Designing a minibinder against a DnaB-like N-terminal domain

This site asks a binder to cover exposed hydrophobic side chains on a largely helical surface while accommodating the polar and charged groups among them. Burying nonpolar surface is generally favorable, but a polar group that loses its water needs a new partner. The target is a DNA helicase DnaB-like N-terminal domain-containing protein from Actinomycetes, possibly just one domain of it, and the minibinder has 63 residues. All structures and binding effects described here are computed, and none has been measured.

Target sequence: MPPPEHDPTPPTPPAPADQEEPMTITASDMDTNTPAVDDQLGEAGLSFEEFPGGLGADLDTESTVTTGVEAAFLTALMWAPAPMAREVRQIMATGDRWDPFWSGMHREIFLAICAVLDGGAPPNPTLVQAHLFETGRLQKVEGHLLAIISPSRGPMVGGADLPHLAAKVVDQWYRRGYAGLLARMSQIRESVSVEELAGHWENLTGHQQRAEELWLTKRDQLAKL

Starting binder: SSPPPGSLFTESSRRGLRSMRRYLSDESFKPLGRRVFSDDPELVADFSATIDNLAAEDAAAAR

The predicted pose of the binder on its target:
Amino acid sequence: MPPPEHDPTPPTPPAPADQEEPMTITASDMDTNTPAVDDQLGEAGLSFEEFPGGLGADLDTESTVTTGVEAAFLTALMWAPAPMAREVRQIMATGDRWDPFWSGMHREIFLAICAVLDGGAPPNPTLVQAHLFETGRLQKVEGHLLAIISPSRGPMVGGADLPHLAAKVVDQWYRRGYAGLLARMSQIRESVSVEELAGHWENLTGHQQRAEELWLTKRDQLAKL
Amino acid sequence: SSPPPGSLFTESSRRGLRSMRRYLSDESFKPLGRRVFSDDPELVADFSATIDNLAAEDAAAAR
Repeated sequence: MPPPEHDPTPPTPPAPADQEEPMTITASDMDTNTPAVDDQLGEAGLSFEEFPGGLGADLDTESTVTTGVEAAFLTALMWAPAPMAREVRQIMATGDRWDPFWSGMHREIFLAICAVLDGGAPPNPTLVQAHLFETGRLQKVEGHLLAIISPSRGPMVGGADLPHLAAKVVDQWYRRGYAGLLARMSQIRESVSVEELAGHWENLTGHQQRAEELWLTKRDQLAKL
Repeated sequence: SSPPPGSLFTESSRRGLRSMRRYLSDESFKPLGRRVFSDDPELVADFSATIDNLAAEDAAAAR
């Protein structure tokens, strides 16, 4: 069985300057200290902000379900006793490497809840709204916030339902990770040399394996509450 | 200050709505509710009545 049949020096990659600047999303940019998959899901959250003018009126059914689960989670969190809210906040803590929210507006409201909790107070609507106002964000999220503080037709069970709702938000984040992985791999297939494909595949699947570990850890932590 | 009979807005929701009214005029708030609750005309009506009730409570408290 012969070794590789073709040994002309592989073609030089496309013009290097353009590869580094465009949002073609090269693996080089992803190698600089950030998890690629989680960062793409955070950027997808910014894309969700581009649709808020209709307040979800034009979203497909899956987006409506996802937004509804996130809203129910935030409602339960804002009405939960502070000790339970702190436990869930600790498990659901977003940061530079993890954002479980599909909606950027819901992420903003969650960060306000975290700030109130970090100040030692219960995350009731009064204190959360004051924080959003003081940081100049209240007008941006007012429609999402109104939906969150609005009645549910069922009982409002802040402490009892909260871990289950948090787990559904995490599950939805994990499922979106597969969509992000597929999109990124498709883009890489079109933009890099054949010789580079295996390295990109290893990098992206490695990030997805870490996402799976995070998902299982969060599910296990929430199940124990 | 119990919620009106038949209203879907609980006492907890009303506290949140009072807080939002500090930062939004009723002129801005009612159209927001019509957009947010647009799929449920009974809820839109209930929201508008709830805002009117809260405004009446504020007026009574100020006298």

In the starting model, the binder's first helix lies against target Trp79, Thr126, Gln129, Phe133, Leu138, Leu146 and Ile149. Its second helix covers the target's surface from Glu142 to Ser150, its third also reaches Leu146, and its N-terminal loop rests on target Pro151. Every replacement is in the binder, and each mutant is made from and compared with the current lead, initially the starting design.

1. With p.Ser13Asn, the mutant is a far poorer predicted binder. Ser13, in the binder's first helix, hydrogen-bonds to the backbone of target Ile149. Asparagine can form such bonds too, but its longer side chain may not fit in this sequence context. The mutant cannot be placed reliably on the target, so that remains an inference.

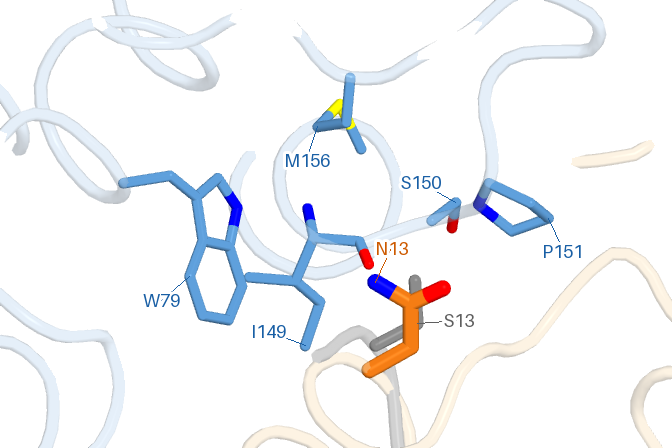
Close-up of p.Ser13Asn overlaid on the lead's pose, with the old side chain gray, the new one orange, and target residues including Trp79, Ile149 and Pro151 blue. Only one of the repeated predictions is pictured each time, with dashes for its possible hydrogen bonds; the discussion ignores those that don't recur across predictions.

2. Combining p.Ser13Trp with p.Phe47His makes the modelled interface deteriorate sharply. In the lead, Ser13 bonds to the target backbone and third-helix Phe47 packs against target Leu146, whereas the mutant has no dependable binding geometry. Tryptophan may crowd the first site, and histidine may be too polar for the second, but their effects cannot be separated.

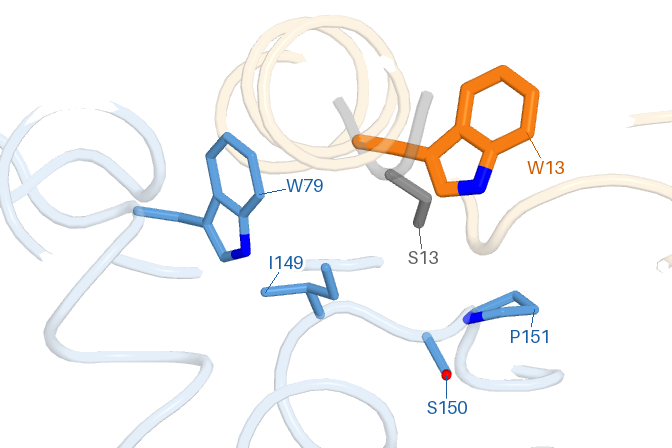
The p.Ser13Trp replacement, superimposed on the lead's pose beside target Trp79, Ile149, Ser150 and Pro151.

3. The p.Tyr23His mutant is a poorer predicted binder. Tyr23, at the end of the first helix, lies against target Phe133 and Leu138. Histidine's smaller, more polar ring probably covers this hydrophobic pair less well, although the model is too uncertain to assign it contacts.

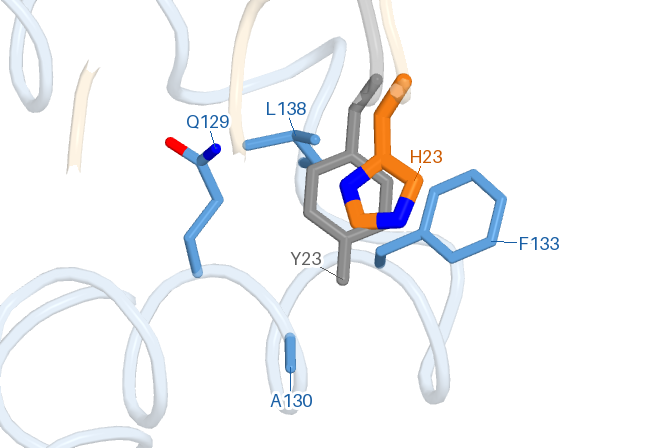
The p.Tyr23His replacement with target Gln129, Ala130, Phe133 and Leu138.

4. After p.Ser12Ile, the modelled interface deteriorates badly. First-helix Ser12 rests against target Trp79, and a hydrophobic side chain might seem a natural partner for that ring, yet no convincing complex emerges. Isoleucine branches right beside the backbone, which may be an awkward shape here.

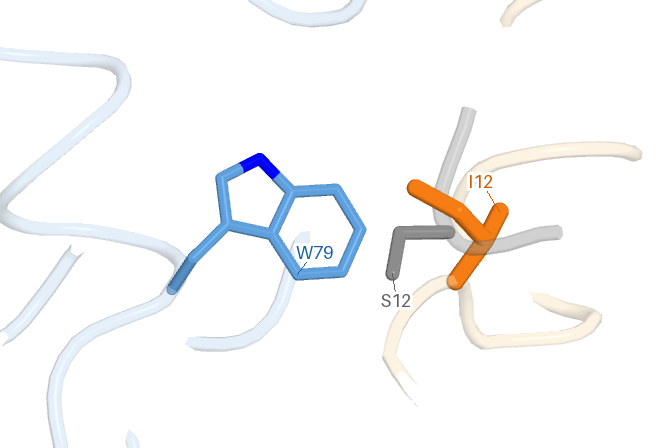
Target Trp79 beside p.Ser12Ile, drawn in the lead's pose.

5. Introducing p.Phe9Ser gives a much poorer predicted binder. From the N-terminal loop, Phe9 contacts target Pro151, and aromatic rings often pair well with proline. Serine offers little comparable surface, a plausible reason why the mutant lacks a well-defined position on the target.

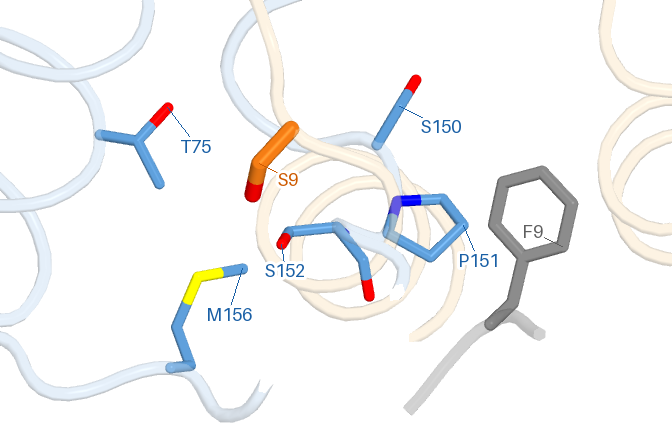
An overlay of p.Phe9Ser on the lead's pose, near target Ser150, Pro151, Ser152 and Met156.

6. For p.Leu32Asn, the modelled interface deteriorates severely. Leu32, in the second helix, covers target Glu142, Gly143 and Leu146, where the glycine leaves room for a close approach. The mutant's contacts cannot be trusted, but asparagine is not far from leucine in size, suggesting that the trouble is burying a polar amide.

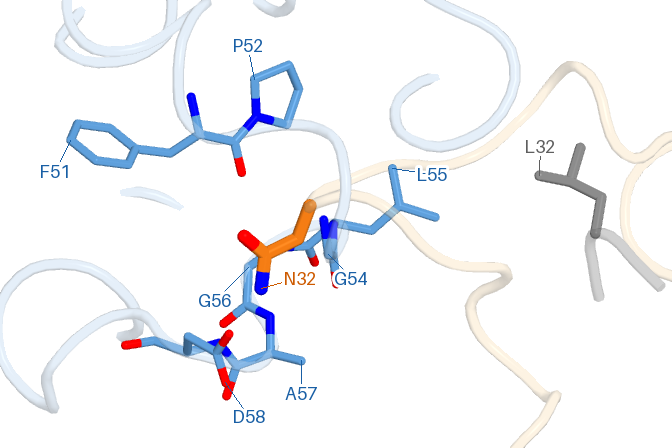
The p.Leu32Asn mutant laid onto the lead's pose, with target residues including Phe51, Pro52, Leu55 and Asp58 drawn.

7. The replacement p.Met20Tyr yields a far poorer predicted binder. First-helix Met20 fits among target Gln129, Leu146 and Ile149, while its backbone hydrogen-bonds to Gln129. No reliable arrangement is found with tyrosine, whose rigid ring may be unable to follow the contour that flexible methionine fills.

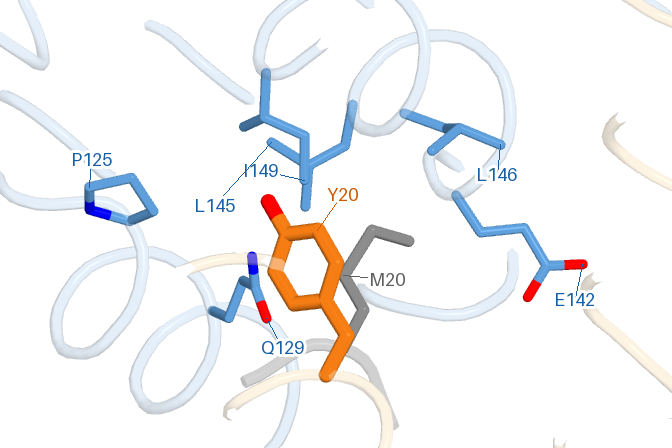
The p.Met20Tyr replacement in the lead's pose, among target residues including Gln129, Leu145, Leu146 and Ile149.

8. With p.Met20Gln at the same position, the modelled interface deteriorates steeply. Glutamine roughly preserves methionine's length and flexibility, but it too leaves the binding mode unresolved. Taken together, the two mutants suggest that target Leu146 and Ile149 favor a partner that is both nonpolar and suitably shaped. The starting design is still the current lead.

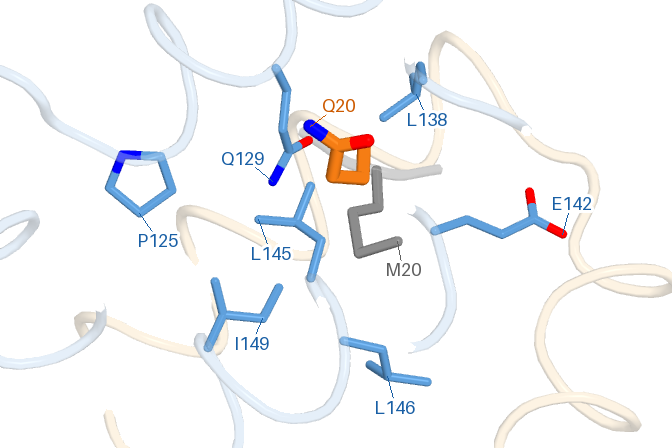
Target Gln129, Leu145, Leu146 and Ile149 around p.Met20Gln, superimposed on the lead's pose.

9. The mutant carrying p.Ser12Glu and p.Arg22Lys is a better predicted binder and becomes the current lead. Both positions are in the first helix. Glu12 keeps the contact with target Trp79, and Lys22 grazes target Thr126, whereas Arg22 has no consistent partner. Meanwhile, binder Leu8 and Phe9 lose their packing against target Pro151. These contacts do not readily explain the gain, and neither replacement can be credited alone. Position 12 does accept something larger than serine, so isoleucine's problem may be its branching or its hydrophobicity.

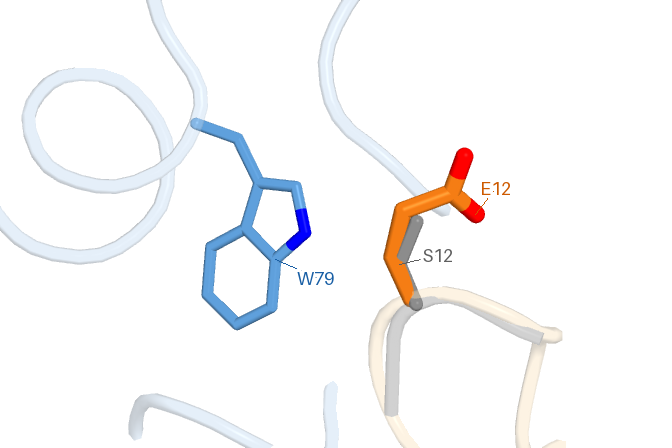
The p.Ser12Glu replacement next to target Trp79.

10. With p.Ser19Thr, predicted binding is essentially unchanged. The first-helix serine hydrogen-bonds to target Gln129, while threonine bonds to target Thr126 instead and packs against both. Elsewhere, binder Phe9, Met20 and Tyr23 pick up target Pro151, Leu145 and Ala130, respectively, and binder Phe29 loses target Leu146. The rearrangement brings no clear net benefit, so the lead keeps Ser19.

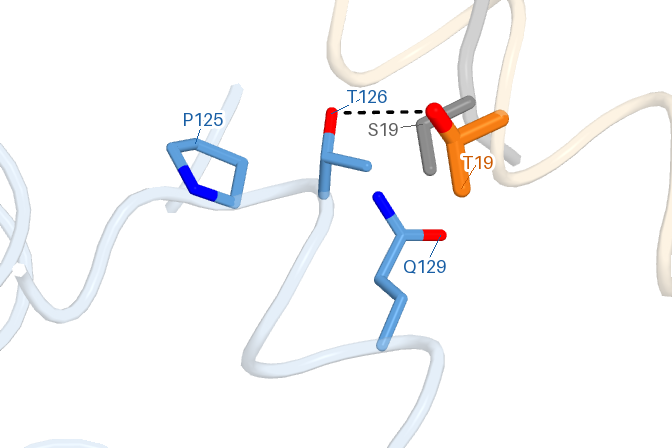
The p.Ser19Thr replacement alongside target Pro125, Thr126 and Gln129.

11. Making p.Val36Asn causes the modelled interface to deteriorate greatly. Val36 sits one helical turn beyond Leu32 and meets target Gly143, Leu146 and Ala147. None of these offers an amide a side-chain hydrogen bond, which may be why the mutant has no credible docked position. The result parallels that of asparagine at position 32.

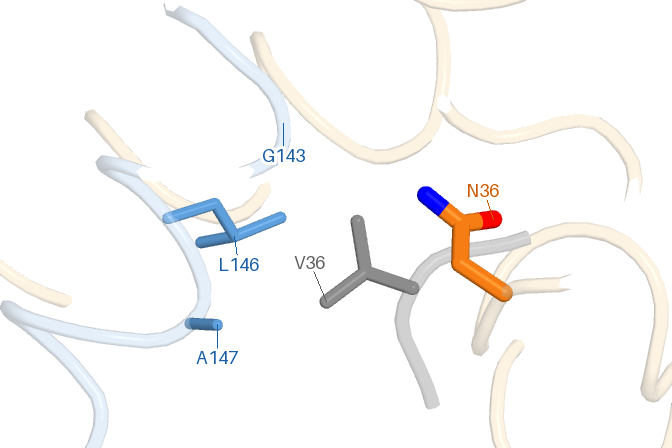
An overlay of p.Val36Asn on the lead's pose, with target Gly143, Leu146 and Ala147.

12. Under p.Leu24Ile, the modelled interface improves, and this mutant takes over as the current lead. The residue lies in the loop after the first helix and only brushes target Glu142, whether it is leucine or isoleucine. The contacts therefore leave the gain unexplained, though an effect on the loop's conformation is possible.

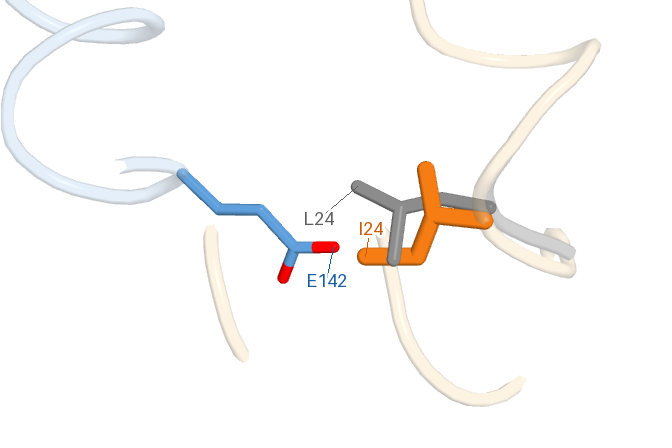
Target Glu142 and the p.Leu24Ile replacement.

13. Applied to the current lead, p.Ser13Asn produces a better predicted binder and is carried forward. Asn13 retains serine's hydrogen bond to the backbone of target Ile149 and adds packing against Ser150 and Pro151, which plausibly accounts for the gain. The same replacement is strongly unfavorable in mutant 1. The backgrounds differ only by Glu12, Lys22 and Ile24 in the binder, so its effect appears to depend on one or more of these, though the comparison cannot say which.

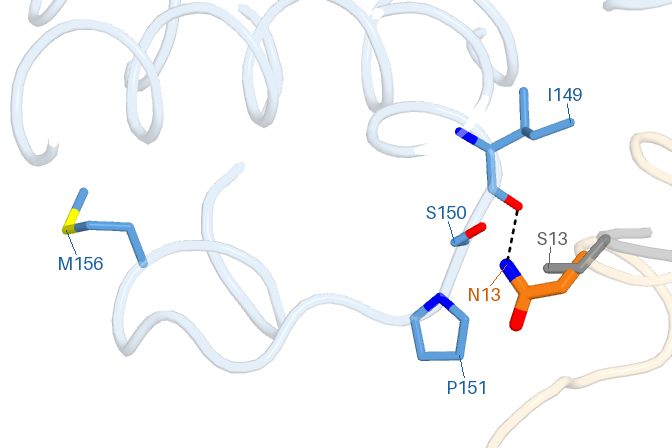
The p.Ser13Asn replacement near target Ile149, Ser150, Pro151 and Met156.

14. Together, p.Arg15Met and p.Leu43Trp make a much poorer predicted binder. In the lead, first-helix Arg15 just reaches target Trp79, and third-helix Leu43 skims target Pro151 and Arg153. The mutant's placement is uncertain, and such light contacts hardly explain so large a loss. Tryptophan's bulk or methionine's added hydrophobic surface could be responsible.

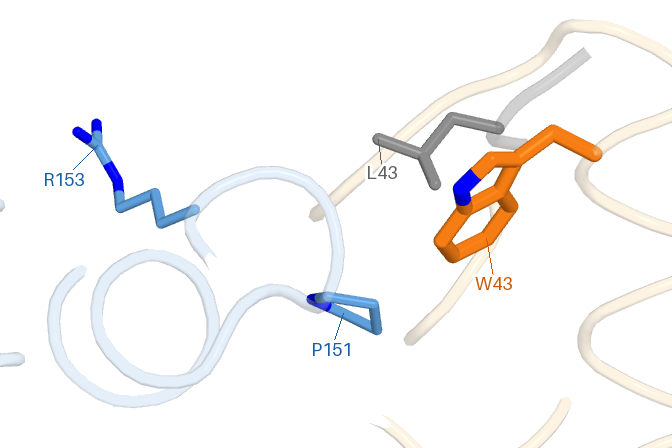
The p.Leu43Trp replacement with target Pro151 and Arg153.

15. When p.Leu32Val is paired with p.Asp40Glu, the modelled interface deteriorates drastically. The shorter Val32 still meets target Glu142 but no longer reaches Gly143 or Leu146. Asp40, in the loop before the third helix, packs against target Arg153 and forms a salt bridge with it, whereas Glu40 holds no lasting contact despite having the same charge. Binder Ile24 settles against target Glu142 without making up the difference. Either loss could matter, and this mutant does not distinguish them.

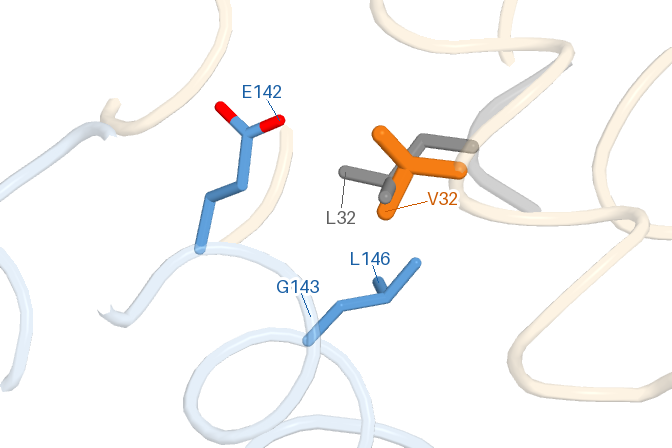
The p.Leu32Val replacement opposite target Glu142, Gly143 and Leu146.

16. The p.Arg15Glu mutant is about level with the current lead as a predicted binder, so Arg15 stays. Glutamate gives up arginine's marginal contact with target Trp79 and finds no regular partner. Tolerance of a charge reversal suggests that this position contributes little. It also casts suspicion on Trp43 in mutant 14, although Met15 is never tested alone.

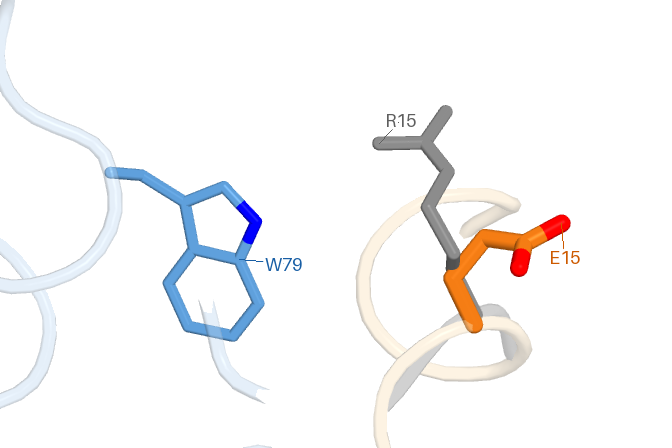
The p.Arg15Glu replacement shown with target Trp79.

The best design overall is mutant 13, which carries p.Ser12Glu, p.Ser13Asn, p.Arg22Lys and p.Leu24Ile. It is a far better predicted binder than the starting design, and its interface is modelled with confidence.

Final binder: SSPPPGSLFTEENRRGLRSMRKYISDESFKPLGRRVFSDDPELVADFSATIDNLAAEDAAAAR

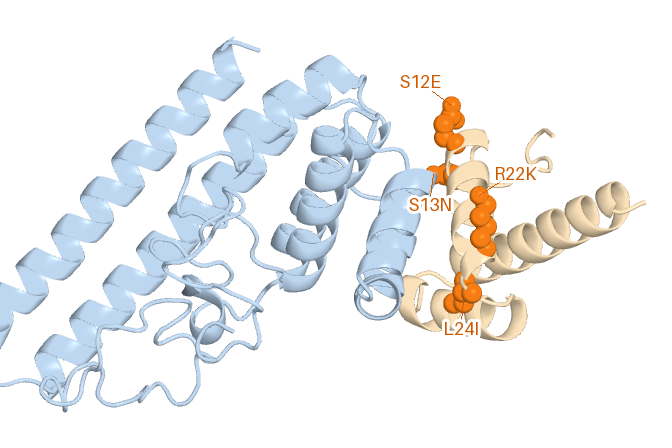
The whole final complex, with the target pale blue, the binder pale orange, and side chains that differ from the start as orange spheres.

The predictions favor a closely fitted nonpolar core over target Leu146 and Ile149. Binder Met20, Phe29, Leu32, Val36, Phe37 and Phe47 surround the former, while Leu17 and Met20 cover the latter. The clearest preferences are for flexible, hydrophobic methionine at position 20 and aliphatic side chains at 32 and 36. Aromatic rings are favored on the flanks, with binder Phe9 against target Pro151 and binder Tyr23 against target Phe133 and Leu138.

Around that core, the best model places polar groups where they have partners: binder Asn13 with the backbone of target Ile149, binder Ser19 and the Met20 backbone with target Gln129, and binder Asp40 with target Arg153. Asparagine at 13 is favored only in the background containing Glu12, Lys22 and Ile24. Threonine at 19 and glutamate at 15 are tolerated without clear gain.

The predictions argue against amides at binder positions 20, 32 and 36, tyrosine at 20, isoleucine at 12, and smaller polar substitutes for the flanking aromatics. They also disfavor Trp13 with His47, Met15 with Trp43, and the conservative-looking Val32 with Glu40, although each of those warnings applies to the pair as tested.